An arginine juts from a helix of bacterial acylphosphatase, offering a positive charge amid a patch of aromatic side chains. This surface is the target for a 94-residue minibinder. All structures here are computer models, and every effect on binding is predicted from them rather than measured.

Target sequence: MATTRAHIVVSGRVQGVFYRYSAVEEATRLGLSGWVKNLRDGRVEAVAEGERDAVERFVEWCRRGPPSAHVEKLDVDWEAPTGEFRGFETRY

Starting binder: DLKDITVTAKKRIRRDENGKPYKIFYVIAEVNGELLEFDIVVKGDNVYVYLNGEEPFLRLDSDGKYKALLSGSEEEIEAYKKIREIVLEKYKNQ

Backbone model:
């Protein structure tokens, strides 16, 4: 079972739509660890780590986001996992 | 003046690294036609307000005193305090 890590940056109308709330819910459902945060420039940033299929599903969820979101761009960088996270949380 | 305030919040209970529960309220408010997004985090007797991934903007410690941990105008601080009161009152029995 391969573990992977994705660093994700989401652009568009992605703040003010409960994106972070929904991301925590989805990542937790998928058994992923990591975090999600709002950036000052209006984007959303996340790191998700866990089983490869689950991380891939989370990335695909991020491409759509919650119903009120309008995702214009999704930037994904795949990274070596570190094992540093315990659960999935909102960061500030 | 803070007359036209509409607040929508979603609550999540999380556990810290010691296993202790805390609450996060994801808040979207409309104040005089302006949309504000921020989080209220309740850890024991401490209440923190976070804005756009910064350090806590406001904190209410166990002594009931507000501490603004980041600078802001007096009007901004009062707006966040008012909205915080609305959210915490709405969820006080949950």
């Amino acid at each position: 079972m391969a573990t992977t890590r994705a660093h994700i940056v989401v652009s568009g109308r992605v703040q003010g739509v409960f994106y972070r709330y929904s991301a925590v819910e989805e990542a937790t459902r998928l058994g992923l660890s990591g975090w999600v945060k709002n950036l000052r420039d209006g984007r959303v940033e996340a790191v998700a780590e866990g089983e490869r299929d689950a991380v891939e599903r989370f990335v695909e969820w991020c491409r759509r986001g919650p119903p009120s979101a309008h995702v214009e761009k999704l930037d994904v960088d795949w990274e070596a996992p570190t094992g540093e996270f315990r659960g999935f949380e909102t960061r500030y | 003046d803070l007359k036209d305030i509409t607040v929508t919040a979603k609550k999540r209970i999380r556990r810290d690294e010691n296993g202790k529960p805390y609450k996060i309220f994801y808040v979207i408010a409309e104040v005089n036609g302006e949309l504000l997004e921020f989080d209220i985090v309740v850890k024991g007797d401490n209440v923190y307000v976070y804005l756009n991934g910064e350090e806590p903007f406001l904190r209410l410690d166990s002594d009931g005193k507000y501490k603004a941990l980041l600078s802001g105008s007096e009007e901004e601080i009062e707006a966040y305090k008012k909205i915080r009161e609305i959210v915490l009152e709405k969820y006080k029995n949950q």

That arginine is target Arg20, and it forms salt bridges with binder Glu37 and Asp39. Binder Tyr26 lies against it and against target Phe18, Tyr21 and Thr90. Each candidate mutates the parent sequence, meaning the best binder so far, and is compared with it.

## Candidate 1: positions 39 and 54

Mutating aspartate 39 to glutamate and glutamate 54 to isoleucine gives a far poorer predicted binder. The longer Glu39 still pairs with target Arg20 and now reaches Thr90, while binder Tyr26 loses its Thr90 hydrogen bond and Arg20 packing. Binder Ile54 gives up a salt bridge to target Arg40. Either disturbance could be responsible, and neither mutation is kept.

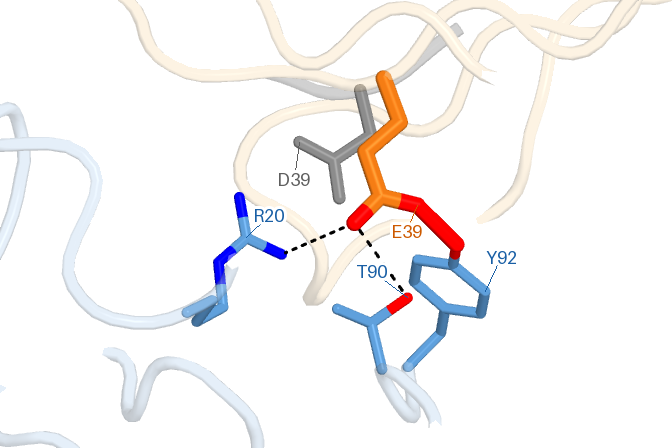
Aspartate 39 (gray) to glutamate (orange), with target Arg20, Thr90 and Tyr92 in blue. Throughout, dashed lines are the polar contacts of just the one model drawn; the description keeps to bonds found in a majority of the models.

## Candidate 2: positions 52 and 66

With asparagine 52 to aspartate and tyrosine 66 to lysine, predicted binding is about the same. Binder Asp52, in a loop, gains a salt bridge to target Arg40, while position 66 stays off the interface. A new charge pair evidently does not guarantee a gain, and the parent sequence stands.

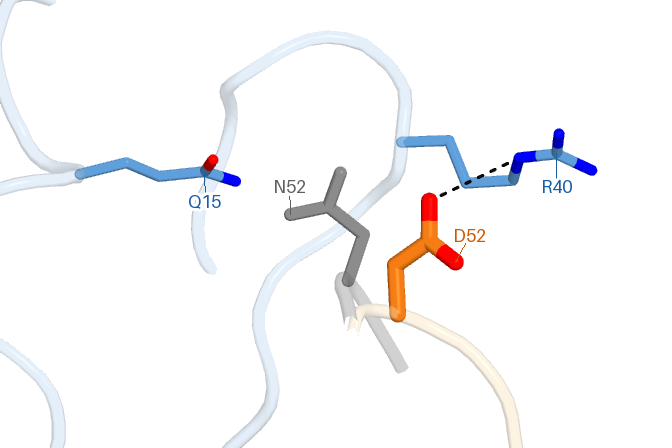
Asparagine 52 to aspartate, beside target Gln15 and Arg40.

## Candidate 3: positions 52 and 59

Asparagine 52 to valine, with arginine 59 to histidine, makes a better predicted binder. Where asparagine only grazes the target, valine packs against its Asn38 and Arg40, with a backbone hydrogen bond to the latter. Binder position 59 has no lasting contact, so a better-seated loop is the likely, though unisolated, cause. Both mutations carry forward.

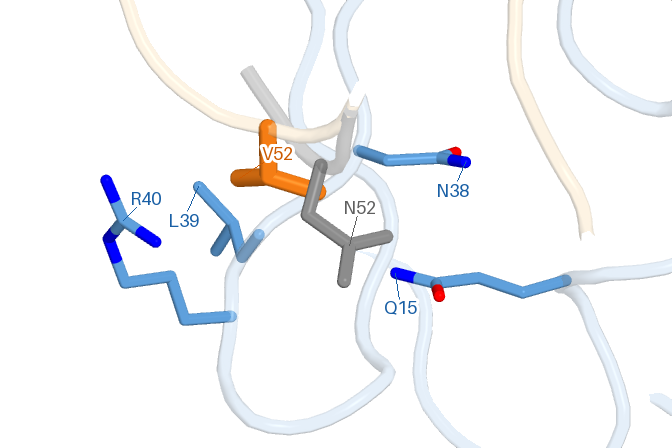
Asparagine 52 to valine, with target Gln15, Asn38, Leu39 and Arg40.

## Candidate 4: positions 10 and 54

Changing lysine 10 to leucine and glutamate 54 to alanine yields a poorer predicted binder, which is set aside. Leucine rests on target Phe18 and Tyr21 as lysine does, and alanine retains a main-chain hydrogen bond to target Tyr92. The contacts do not explain the decline.

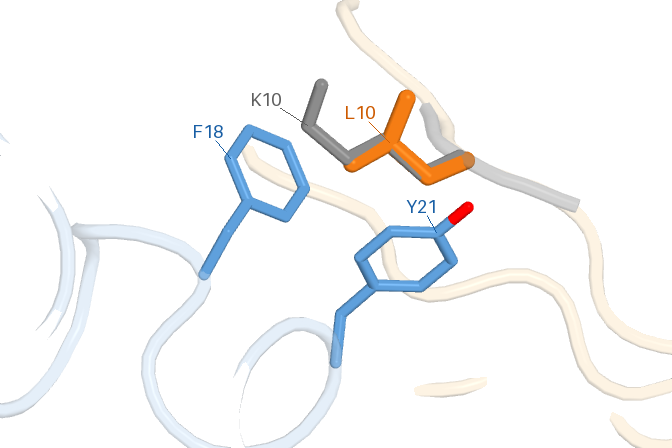
Lysine 10 to leucine, against target Phe18 and Tyr21.

## Candidate 5: position 11

The single mutation lysine 11 to leucine produces a better predicted binder and is retained. Either residue merely brushes target Tyr21, although binder Arg14 now packs against target Glu89. The benefit is probably indirect, perhaps through how the first strand sits.

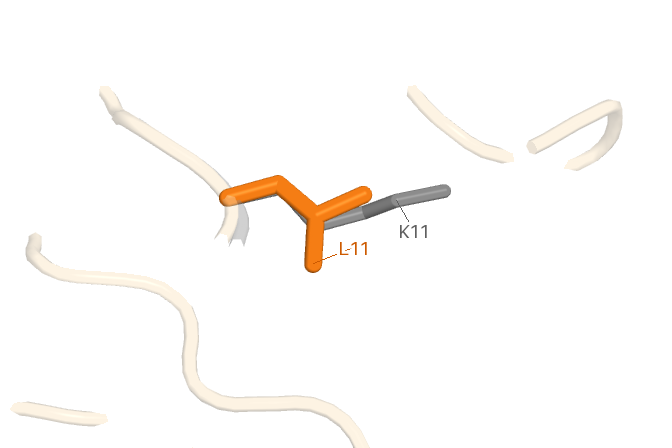
Lysine 11 to leucine, with no target residue near enough to show.

## Candidate 6: positions 9 and 14

Alanine 9 to serine plus arginine 14 to phenylalanine gives a better predicted binder, the new parent sequence. Position 9 remains marginal to the interface. Position 14 trades a hydrogen bond to the target Phe88 backbone for packing against Val24, and still touches Glu89. Binder Val41 and Glu54 gain contact with target Tyr92, while binder Arg12 leaves target Tyr21. Covering the nonpolar Val24 may help, but that effect is not isolated.

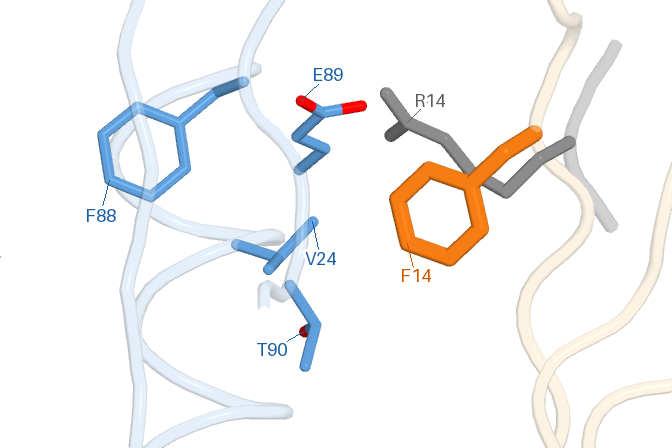
Arginine 14 to phenylalanine, among target Val24, Phe88, Glu89 and Thr90.

## Candidate 7: positions 11 and 53

The candidate carrying leucine 11 to tyrosine and glycine 53 to alanine is a poorer predicted binder and is dropped. Both positions hardly reach the target before or after, and binder Arg12 actually gains contacts with target Tyr21 and Glu25. The interface offers no clear explanation.

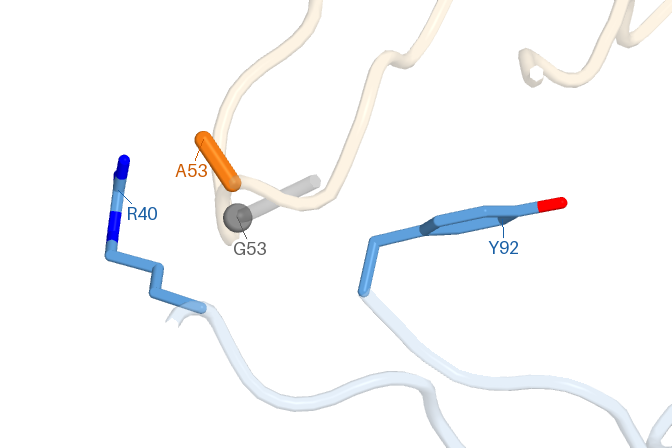
Glycine 53 to alanine, near target Arg40 and Tyr92.

## Candidate 8: positions 10 and 26

Lysine 10 to arginine and tyrosine 26 to aspartate together make a far poorer predicted binder. Its placement on the target is too uncertain to read contacts from. In the parent sequence, which stays, Tyr26 spans target Phe18, Arg20, Tyr21 and Thr90. Replacing that ring with a small charged group plausibly removes central packing, though the arginine may contribute.

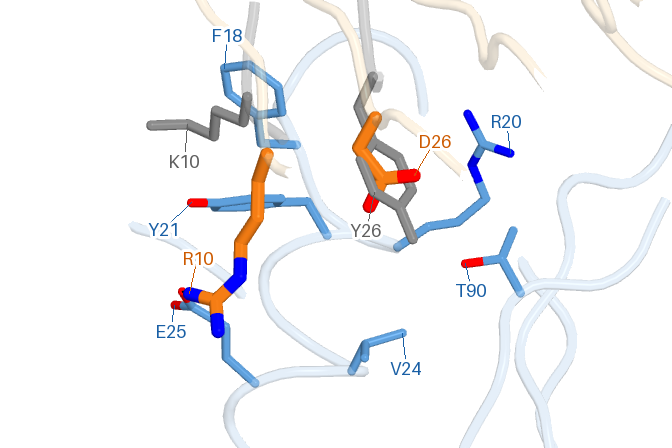
Tyrosine 26 to aspartate and lysine 10 to arginine, with target residues including Phe18, Arg20, Tyr21 and Thr90.

## Candidate 9: positions 26 and 37

Mutating tyrosine 26 to phenylalanine and glutamate 37 to aspartate results in a better predicted binder, and both are kept. The ring keeps its packing partners without the hydrogen bond to target Thr90, so the hydroxyl appears dispensable. Aspartate preserves the salt bridge to target Arg20 and the hydrogen bonds to Asn38 and the Gly16 backbone. The shorter acid may hold this network with less flexibility, but the two effects cannot be separated.

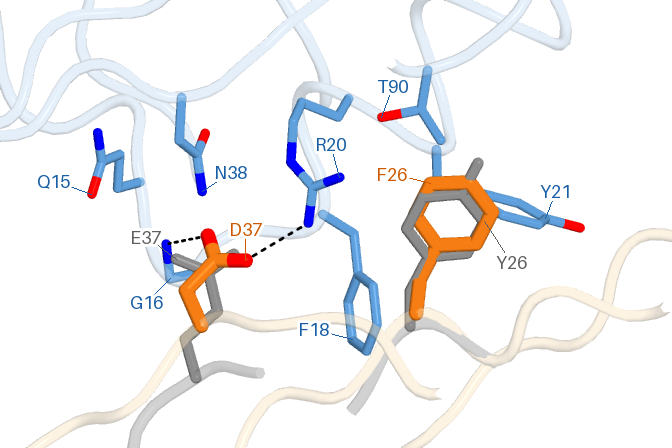
Tyrosine 26 to phenylalanine and glutamate 37 to aspartate, with target residues including Gly16, Phe18, Arg20, Asn38 and Thr90.

## Candidate 10: positions 53 and 68

With glycine 53 to aspartate and alanine 68 to valine, the design is a better predicted binder. Binder Asp53 forms a salt bridge with target Arg40, which glycine cannot do. Binder Val68 has no steady target contact, though it could act through the fold. Both join the parent sequence.

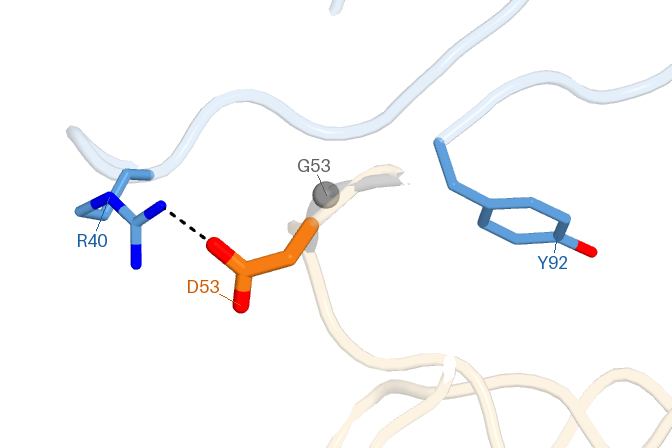
Glycine 53 to aspartate, beside target Arg40 and Tyr92.

## Candidate 11: positions 14 and 37

Phenylalanine 14 to valine, paired with aspartate 37 to serine, leaves a far poorer predicted binder. Valine no longer reaches target Val24. Serine, short and neutral, loses the bonds to target Arg20, Gly16 and Asn38, which is probably the heavier cost. Neither is adopted.

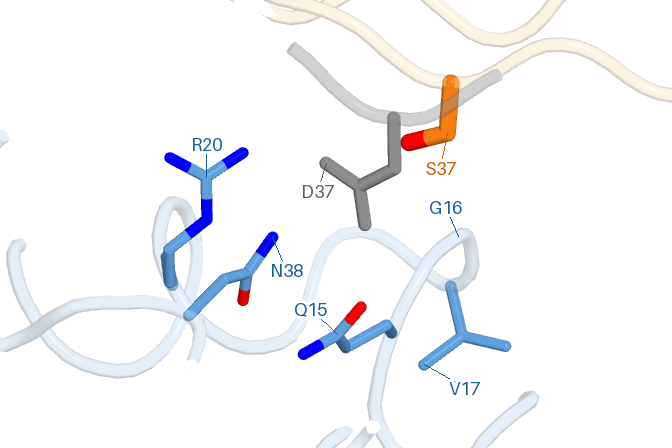
Aspartate 37 to serine, with target Gln15, Gly16, Val17, Arg20 and Asn38.

## Candidate 12: positions 10 and 11

Changing lysine 10 to glutamine and leucine 11 to glutamine gives a comparable predicted binder, so the parent sequence remains. Binder Gln10 still lies on target Phe18 and Tyr21, suggesting that this contact needs no positive charge. Position 11 stays peripheral.

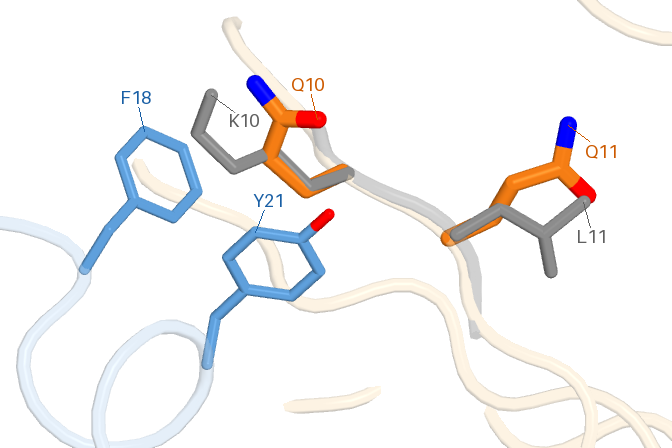
Lysine 10 and leucine 11, each to glutamine, near target Phe18 and Tyr21.

## Candidate 13: positions 10 and 35

Lysine 10 to glutamate with leucine 35 to valine leaves predicted binding essentially unchanged, and neither is kept. Even with its charge reversed, position 10 packs against target Phe18 and Tyr21, presumably through its methylene groups. Position 35 only skims target Gly16 either way.

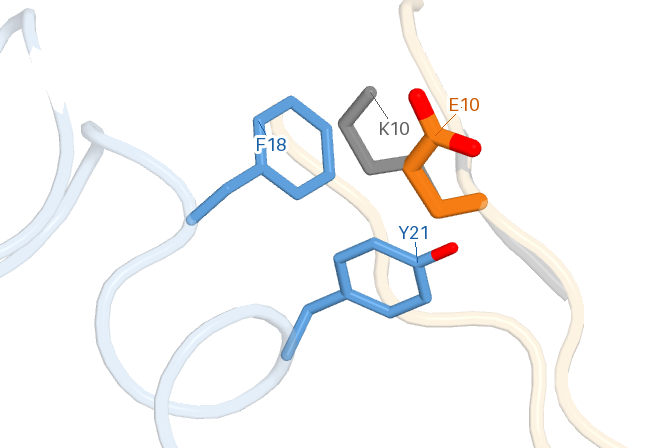
Lysine 10 to glutamate, against target Phe18 and Tyr21.

## Candidate 14: positions 37 and 52

Aspartate 37 to glutamate and valine 52 to phenylalanine make a poorer predicted binder, which is discarded. Glutamate keeps the polar bonds but loses packing against target Gly16, while phenylalanine spreads from target Arg40 onto Asn38 and Leu39. A preference for the shorter acid would fit candidate 9, although the bulky ring could also cost something.

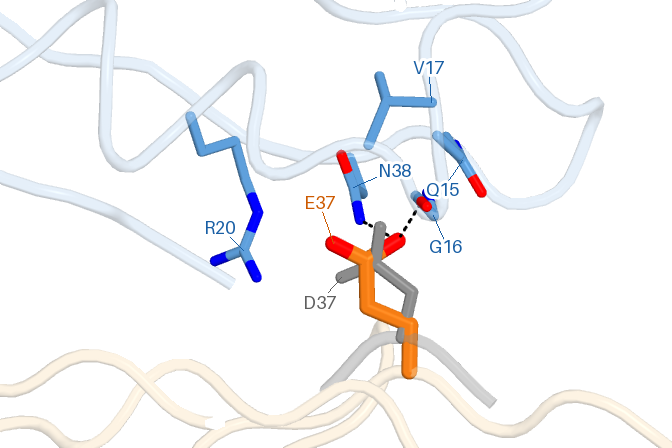
Aspartate 37 to glutamate, with target Gln15, Gly16, Val17, Arg20 and Asn38.

## Candidate 15: positions 14 and 52

Combining phenylalanine 14 to histidine with valine 52 to tyrosine yields a similar predicted binder. Histidine loses contact with target Val24, while tyrosine adds a hydrogen bond to target Gln15 and packing against Asn38 and Leu39. The changes may cancel, or each may matter little. The parent sequence is unchanged.

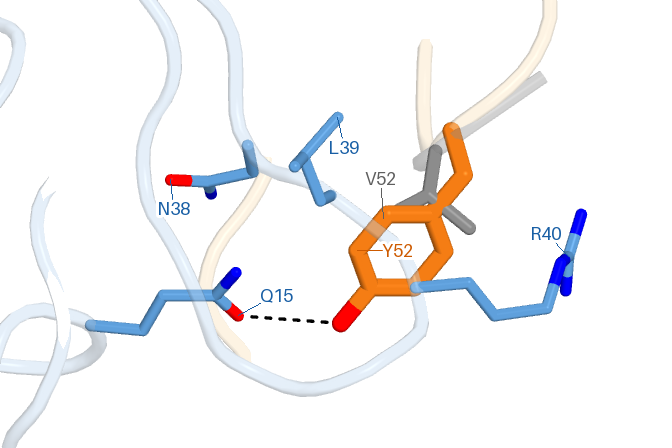
Valine 52 to tyrosine, with target Gln15, Asn38, Leu39 and Arg40.

## Candidate 16: positions 10 and 38

With lysine 10 to arginine and phenylalanine 38 to lysine, the candidate is a far poorer predicted binder and is not kept. Arginine maintains the packing against target Phe18 and Tyr21, but binder Asp53 loses its salt bridge to target Arg40. Binder Phe38 scarcely meets the target, so it may instead support the fold. Arginine 10 also appears in candidate 8, however, and cannot be cleared.

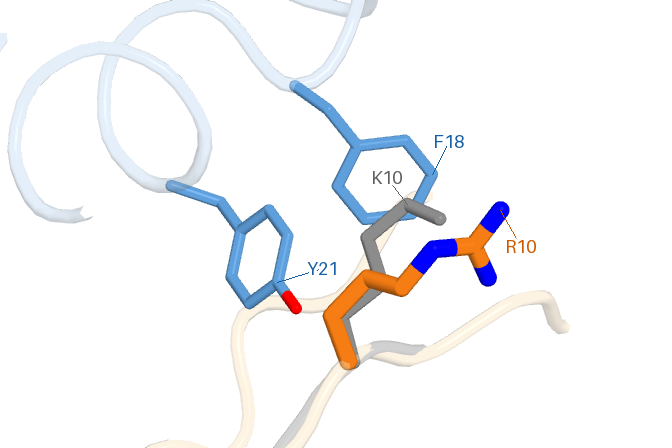
Lysine 10 to arginine, against target Phe18 and Tyr21.

## What the predictions favor

Candidate 10 is the best overall, a far better predicted binder than the start, with a confidently modelled interface. It accumulates the mutations of candidates 3, 5, 6, 9 and 10.

Final binder: DLKDITVTSKLRIFRDENGKPYKIFFVIAEVNGELLDFDIVVKGDNVYVYLVDEEPFLHLDSDGKYKVLLSGSEEEIEAYKKIREIVLEKYKNQ

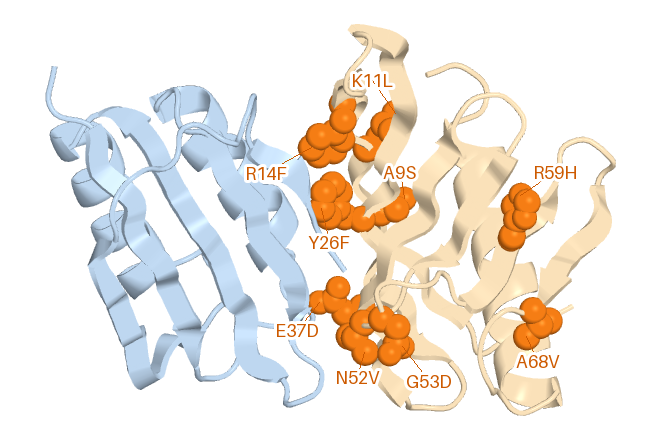
The final complex, with the target pale blue, the binder pale orange and side chains that differ from the start as orange spheres.

The predictions favor short acids at binder positions 37 and 39, both paired with target Arg20, beside an aromatic ring at 26 that covers target Phe18 and Tyr21. Around this center, the best design places phenylalanine at 14 against target Val24, and valine at 52 and aspartate at 53 against target Arg40. Binder position 10 tolerates lysine, glutamine or glutamate, and leucine outperforms lysine at 11.

The models disfavor replacing the ring at 26 with an acid, removing the charge at 37, lengthening the acid at 39 and putting lysine at 38. Arginine or leucine at 10 and nonpolar residues at 54 also appear only in poorer predicted binders. Each of these warnings comes from paired mutations, so each remains an inference.